Biochemist: The target is YhcF, a GntR-family DNA-binding transcriptional regulator from Bacillota, and the binder is a nanobody, numbered sequentially along its chain.

Target: MLTFQDLQLNNKMPVYMQIALYVKRRILLRWAVSGDKLPSRRDIAMQLNINPNTVQKAFKLMEDEGYVRTSSTTGSMIYLDDEIYGRIESELTKEMVAAFIAEAKEANLSFKKTVELITELWE

Starting nanobody: QVQLQESGGGLVQPGGSLRLSCAASGRISSYSWLSWFRQAPGKEREFVATAPWGGGRTFYADSVQGRFTVSRDNAKNTVYLQMNSLKPEDTAVYYCAIVYSLYFGTGEAYWGQGTQVTVSS

Predicted structure:
């Protein structure tokens, strides 16, 4: 069962987007896998001290994106295949690298120097 | 370095509409997020809407959902905020921002100067 106790909400984006992103990040890190159950919408709302309608909106988003499925008898769970995992991985890792590249360019790092630093520091 | 300039603010009656523009100079990564924030007098700046520059799902604050729409024109390097059914509570300075990473929270936001929107009779 996933928990949301580590999620610290901010005011920079919609709360339902933050909930969905939290779940995607756990999937990326292999801390959530296909078949893992999510808490009820009410339980998540209590854990985060937020309106249950916001949690419902987050579940709708995750279901629309395909990595959460809900059954009236079994509740909500993570659903993954190689394609779904690959989309999540690509989305999150490309955003991370693109953000790094933007900051590197702001610091006047060339491509060559950046690769040299990555090689040196990766260890 | 990307620079942002908002325009299109003004005075409008309740129920009216405005379209804000945010023109960017320089290249924007397709993985960046173009965001709108607003700040009413005496309040903290709050999130309004965001969209990925490269295309994809847009997201809105609950208070504007269904009334505001984000769009972009890649050829003009410009993002728009169409604001319909305006309320006095929408009165604020509206800011455009580039956010390089929403997912990992490591990048800084780059802000425009702001444009005033006033909704009153």
């Amino acid at each position: 069962m996933l928990t949301f106790q580590d999620l610290q909400l901010n005011n920079k984006m919609p709360v339902y987007m933050q909930i969905a992103l939290y779940v995607k990040r756990r999937i990326l890190l292999r801390w959530a896998v296909s078949g893992d159950k999510l808490p009820s919408r009410r339980d998540i709302a209590m854990q985060l001290n937020i309106n249950p309608n916001t949690v419902q909106k987050a579940f709708k988003l995750m279901e629309d994106e395909g990595y959460v499925r809900t059954s009236s008898t079994t509740g909500s769970m993570i659903y993954l295949d190689d394609e779904i995992y690959g989309r999540i991985e690509s989305e999150l890792t490309k955003e991370m690298v693109a953000a790094f590249i933007a900051e590197a360019k702001e610091a006047n790092l060339s491509f060559k120097k950046t690769v040299e630093l990555i090689t040196e520091l990766w260890e | 370095q990307v620079q942002l300039q908002e325009s299109g603010g003004g005075l409008v009656q309740p129920g009216g509409s405005l379209r804000l523009s945010c023109a960017a100079s320089g290249r924007i990564s397709s993985y960046s997020w173009l965001s709108w924030f607003r700040q009413a007098p005496g309040k903290e700046r709050e999130f309004v809407a965001t969209a990925p520059w490269g295309g994809g799902r847009t997201f809105y604050a609950d208070s504007v959902q269904g009334r505001f729409t984000v769009s972009r024109d890649n050829a003009k390097n410009t993002v728009y905020l169409q604001m319909n059914s305006l309320k006095p509570e929408d009165t604020a300075v509206y800011y455009c921002a580039i956010v390089y990473s929403l997912y990992f929270g490591t990048g800084e936001a780059y802000w425009g100067q702001g444009t005033q929107v006033t909704v009153s009779s």

What is the site like?

Structural biologist: It is mostly helical, with a loop near the target's N-terminus, and mixes charged and hydrophobic residues. All structures and outcomes here are computed predictions, not assay measurements.

Biochemist: The starting design, our first baseline, has no reliable pose, so its CDR3 residue G107 has no known contacts. Does G107H compromise recognition of the target?

Structural biologist: No, predicted recognition improves, and this mutant becomes the baseline. H107 hydrogen-bonds to the target's N10 and rests against N10 and M13. A polar ring probably offers an anchor that glycine cannot.

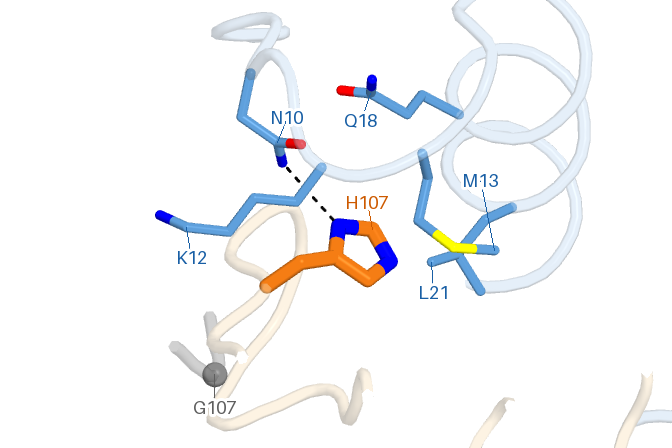
G107H near the target's N10 and M13, with the old binder laid onto the new pose, the old residue gray, the new orange and the target blue. In every panel, a dashed line is a polar contact in that particular model; the description keeps to bonds found in a majority of the models.

Biochemist: The binder's T50, in CDR2, touches the target's M17, while Y100, in CDR3, touches the target's A99 and hydrogen-bonds to its E103. Explain what T50D with Y100R does to binding.

Structural biologist: The pair greatly impairs predicted binding, leaving no dependable pose. Both changes put charge against nonpolar surface, which may be costly, but their effects cannot be separated.

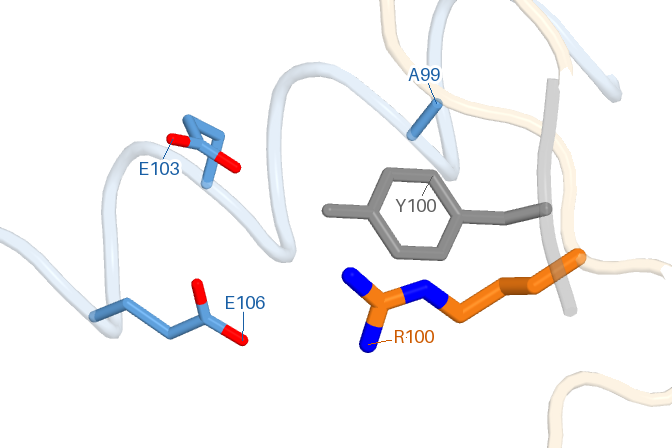
Y100R with the target's A99, E103 and E106.

Biochemist: A109, in CDR3, lies against the target's K12. Does the A109E mutant outperform the baseline?

Structural biologist: No, it is predicted to underperform badly, with no settled pose. Glutamate could pair with lysine, but in this arrangement it may lack room or sit too near the target's E103 and E106.

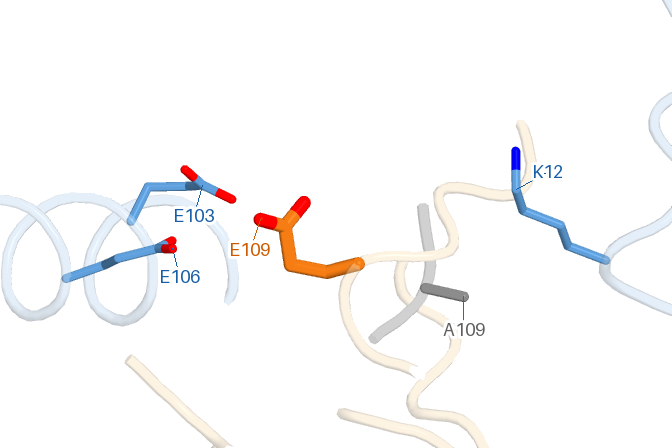
A109E laid onto the earlier pose, with the target's K12, E103 and E106.

Biochemist: The binder's H107 engages the target's N10 and M13. Evaluate the effect of H107K on affinity.

Structural biologist: Predicted affinity falls sharply, and the placement becomes uncertain. A flexible, charged chain presumably cannot reproduce the ring's packing and hydrogen bond.

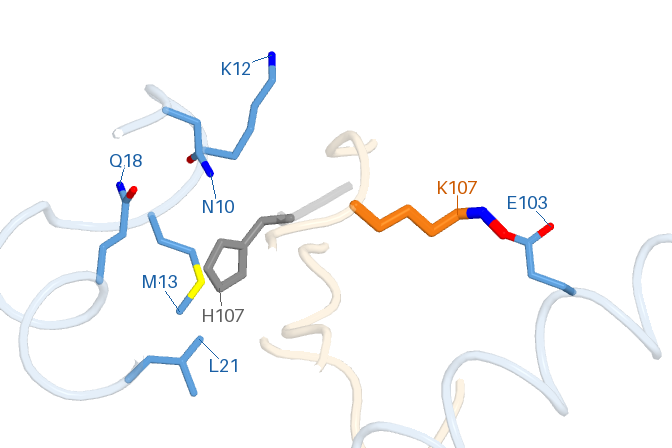
H107K with the target's N10, K12 and M13.

Biochemist: R57, in CDR2, forms a salt bridge with the target's D64. Is my colleague right that R57Y binds more poorly than the baseline?

Structural biologist: Yes, the prediction agrees with your colleague, and no clear pose remains. Tyrosine has no positive charge to offer this acidic spot, which likely explains the decline.

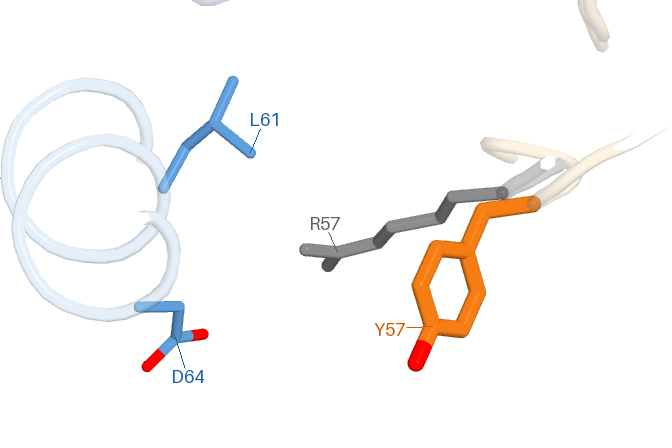
R57Y with the target's L61 and D64.

Biochemist: W33, in CDR1, sits against the target's M13 and M17. Does W33L compromise recognition?

Structural biologist: Yes, modelled recognition is severely compromised, with no trustworthy pose. Methionines pack well on broad aromatic faces, and leucine, though hydrophobic, is probably too small to substitute.

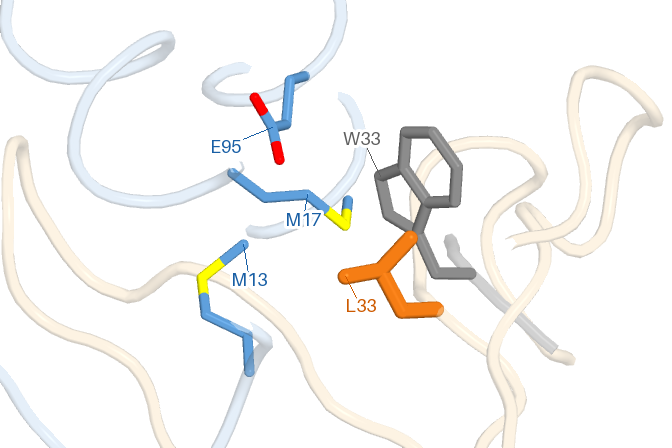
W33L with the target's M13, M17 and E95.

Biochemist: G105, in CDR3, only grazes the target's N10 and R25. Explain what G105L does to binding.

Structural biologist: It strongly impairs predicted binding, and the complex loses definition. Such faint contacts explain little; leucine may crowd the interface or alter the loop's turn.

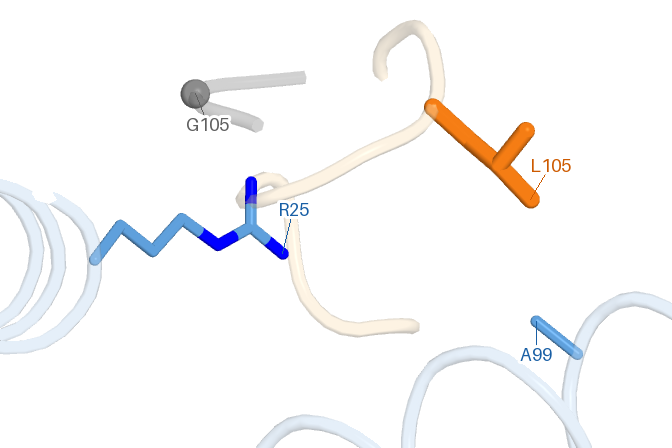
G105L laid onto the earlier pose, with the target's R25 and A99.

Biochemist: Y31, in CDR1, lies along the target's K94, E95 and A98, and the binder's Y100 meets the target's A99 and E103. Does the mutant with Y31M and Y100W outperform the baseline?

Structural biologist: No, it fares far worse in the prediction and finds no convincing pose. Methionine gives up a flat ring, while tryptophan adds bulk and lacks the hydroxyl. Either could be responsible.

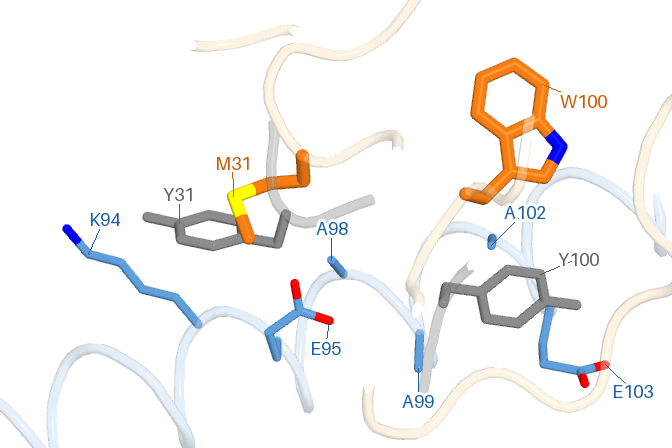
Y31M and Y100W with the target's K94, E95, A98, A99 and E103.

Biochemist: R27, in CDR1, sits close to a like charge, the target's K105. Evaluate the effect of R27Q on affinity.

Structural biologist: There is no discernible effect on predicted affinity, so the baseline keeps arginine. Q27 makes no lasting contact, though the binder's G105 gains a backbone hydrogen bond to the target's N10. The repulsion was probably weak and screened by solvent.

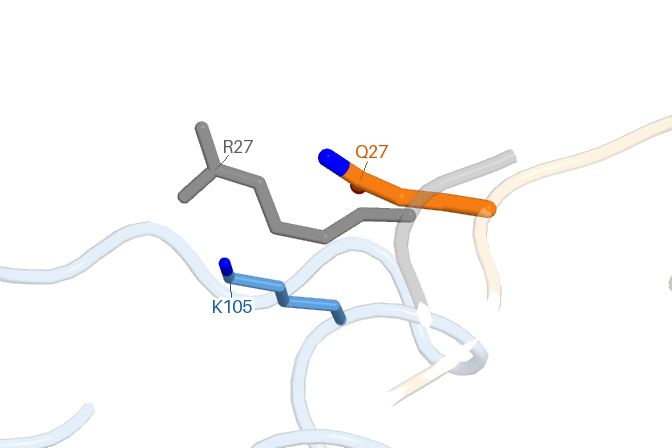
R27Q with the target's K105.

Biochemist: In CDR3, L102 leans on the target's E103, and T106 brushes the target's N10. Does L102F with T106N bind more poorly, as my colleague thinks?

Structural biologist: Yes, much more poorly by prediction, and without a reliable pose. The larger ring may not fit, or losing threonine's branching may reshape the loop; this mutant cannot distinguish them.

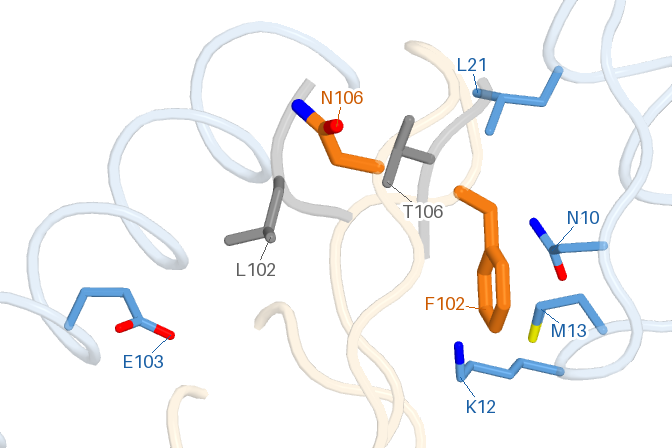
L102F and T106N laid onto the earlier pose, with the target's N10, M13 and E103.

Biochemist: V99, in CDR3, contacts the target's K12 and M13. Does V99F compromise recognition?

Structural biologist: No, predicted recognition improves, making this the baseline. F99 itself only skims the target's K12, but the pose shifts. The binder's W33 leaves the target's M13 to pack against and hydrogen-bond with its E95. The binder's R57 trades its bridge to the target's D64 for packing on L61, and the binder's T50 loses the target's M17. The benefit seems to come from reseating the nanobody.

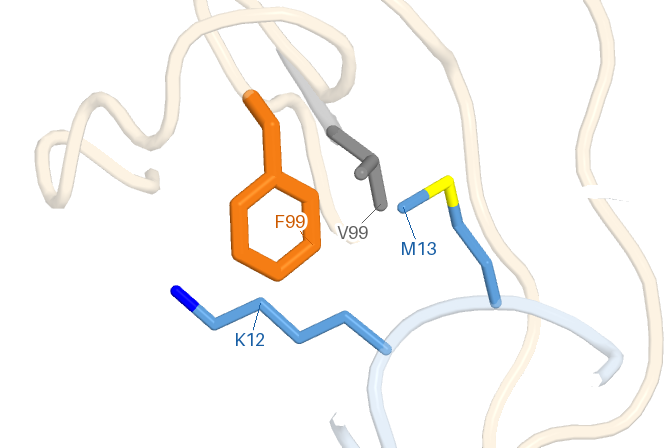
V99F with the target's K12 and M13.

Biochemist: F104, in CDR3, nestles against the target's L92 and M96. Explain what F104K does to binding.

Structural biologist: It impairs computed binding drastically, and no firm pose survives. Lysine likely fails because it removes the ring and brings charge into a hydrophobic patch.

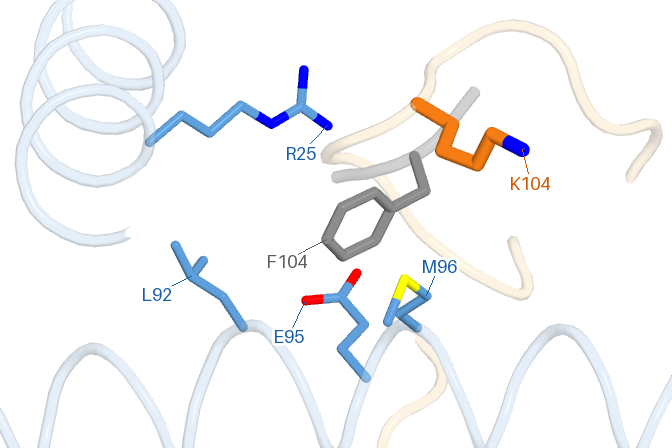
F104K with the target's R25, L92 and M96.

Biochemist: Neither G105 nor A109 in the binder's CDR3 now makes a steady contact. Does G105P with A109E outperform the baseline?

Structural biologist: Yes, it is predicted to outperform, and both changes join the baseline. E109 forms a salt bridge with the target's K12, while P105 makes no steady contact. The binder's Q65 gains a hydrogen bond to the target's K57. The target's E103 gains packing from the binder's T106 and a backbone hydrogen bond with H107.

A109E alone failed before V99F, so context evidently matters. The shifted pose or a proline-stiffened loop may now position the glutamate, but neither change earns sole credit.

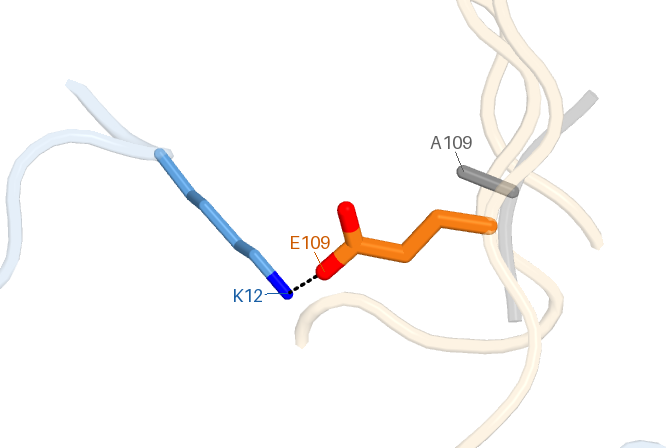
A109E with the target's K12.

Biochemist: The binder's Y31 still lies along the target's K94, E95 and A98, and its F99 now packs against the target's K12. Evaluate the effect of Y31R with F99W on affinity.

Structural biologist: Predicted affinity drops steeply, and the pose becomes unreliable. Arginine may pack less well than tyrosine, or tryptophan may overfill the space; neither is isolated.

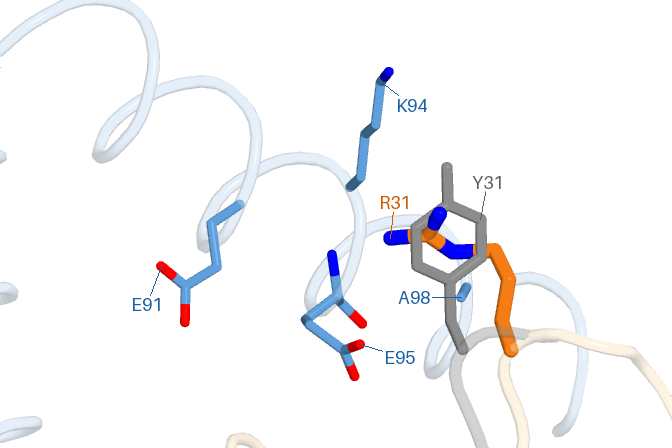
Y31R with the target's E91, K94, E95 and A98.

Biochemist: S101, in CDR3, touches and hydrogen-bonds to the target's E95. Is my colleague right that S101R binds more poorly?

Structural biologist: Yes, predicted binding is far poorer, with no well-defined pose. Despite the complementary charge, arginine is probably too long for a spot where serine already reaches its partner.

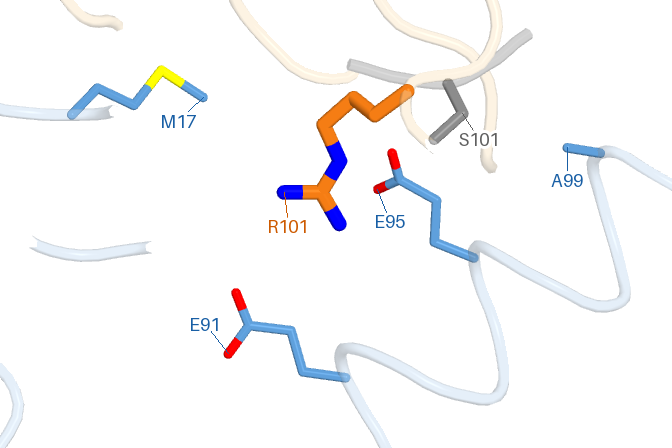
S101R laid onto the earlier pose, with the target's M17, E95 and A99.

Biochemist: E108, in CDR3, makes a backbone hydrogen bond to the target's E103 but sits near the like charge of the target's E106. Does E108P compromise recognition?

Structural biologist: Yes, predicted recognition suffers greatly, although a pose remains. P108 merely packs against the target's E103, and the binder's T106 loses its contact there. Proline has no backbone NH to donate, and the lost bond plausibly outweighs any relief from repulsion.

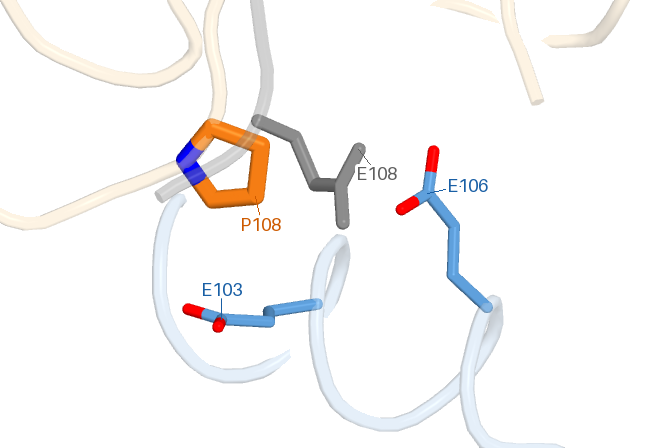
E108P with the target's E103 and E106.

Biochemist: Which design is best overall?

Structural biologist: The one carrying V99F, G105P, G107H and A109E. Its predicted binding is far better than the start's, though the modelled interface is only moderately confident.

Final sequence: QVQLQESGGGLVQPGGSLRLSCAASGRISSYSWLSWFRQAPGKEREFVATAPWGGGRTFYADSVQGRFTVSRDNAKNTVYLQMNSLKPEDTAVYYCAIFYSLYFPTHEEYWGQGTQVTVSS

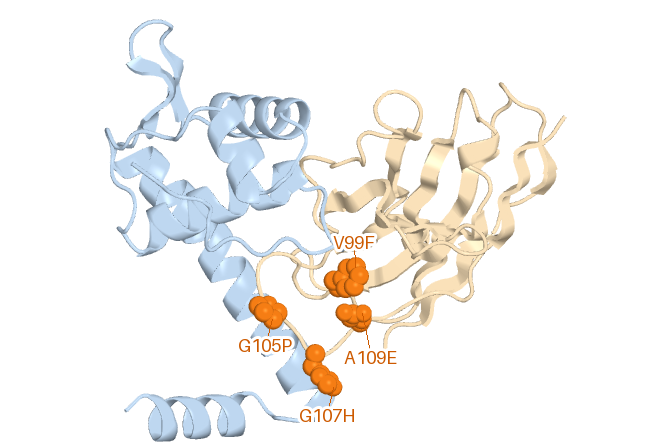
The whole final complex, with the target pale blue, the binder pale orange and side chains that differ from the start as orange spheres.

Biochemist: What does this target want from a binder?

Structural biologist: The predictions favor a CDR3 fitted closely along the target's E91 to E106 stretch. On the binder, that means hydrophobic F104 against the target's L92 and M96, small polar S101 at the target's E95, and backbone hydrogen bonds from H107 and E108 to the target's E103. The binder's Y31, Y100 and Y103 also line this stretch, though none was changed alone.

They also favor broad aromatic W33 at the target's M17 and E95, and F99 beside the target's K12, with E109 supplying the opposite charge alongside P105. Positive R57 finally pairs with the target's E65. The binder's F47 and F59, never varied, cover the region around the target's P14.

They disfavor shrinking W33, lysine at binder positions 104 or 107, a long side chain at 101, leucine at 105 and proline at 108. Removing a nearby like charge brings no predicted gain in these mutants, and adding an opposite one appears to help only when the pose accommodates it.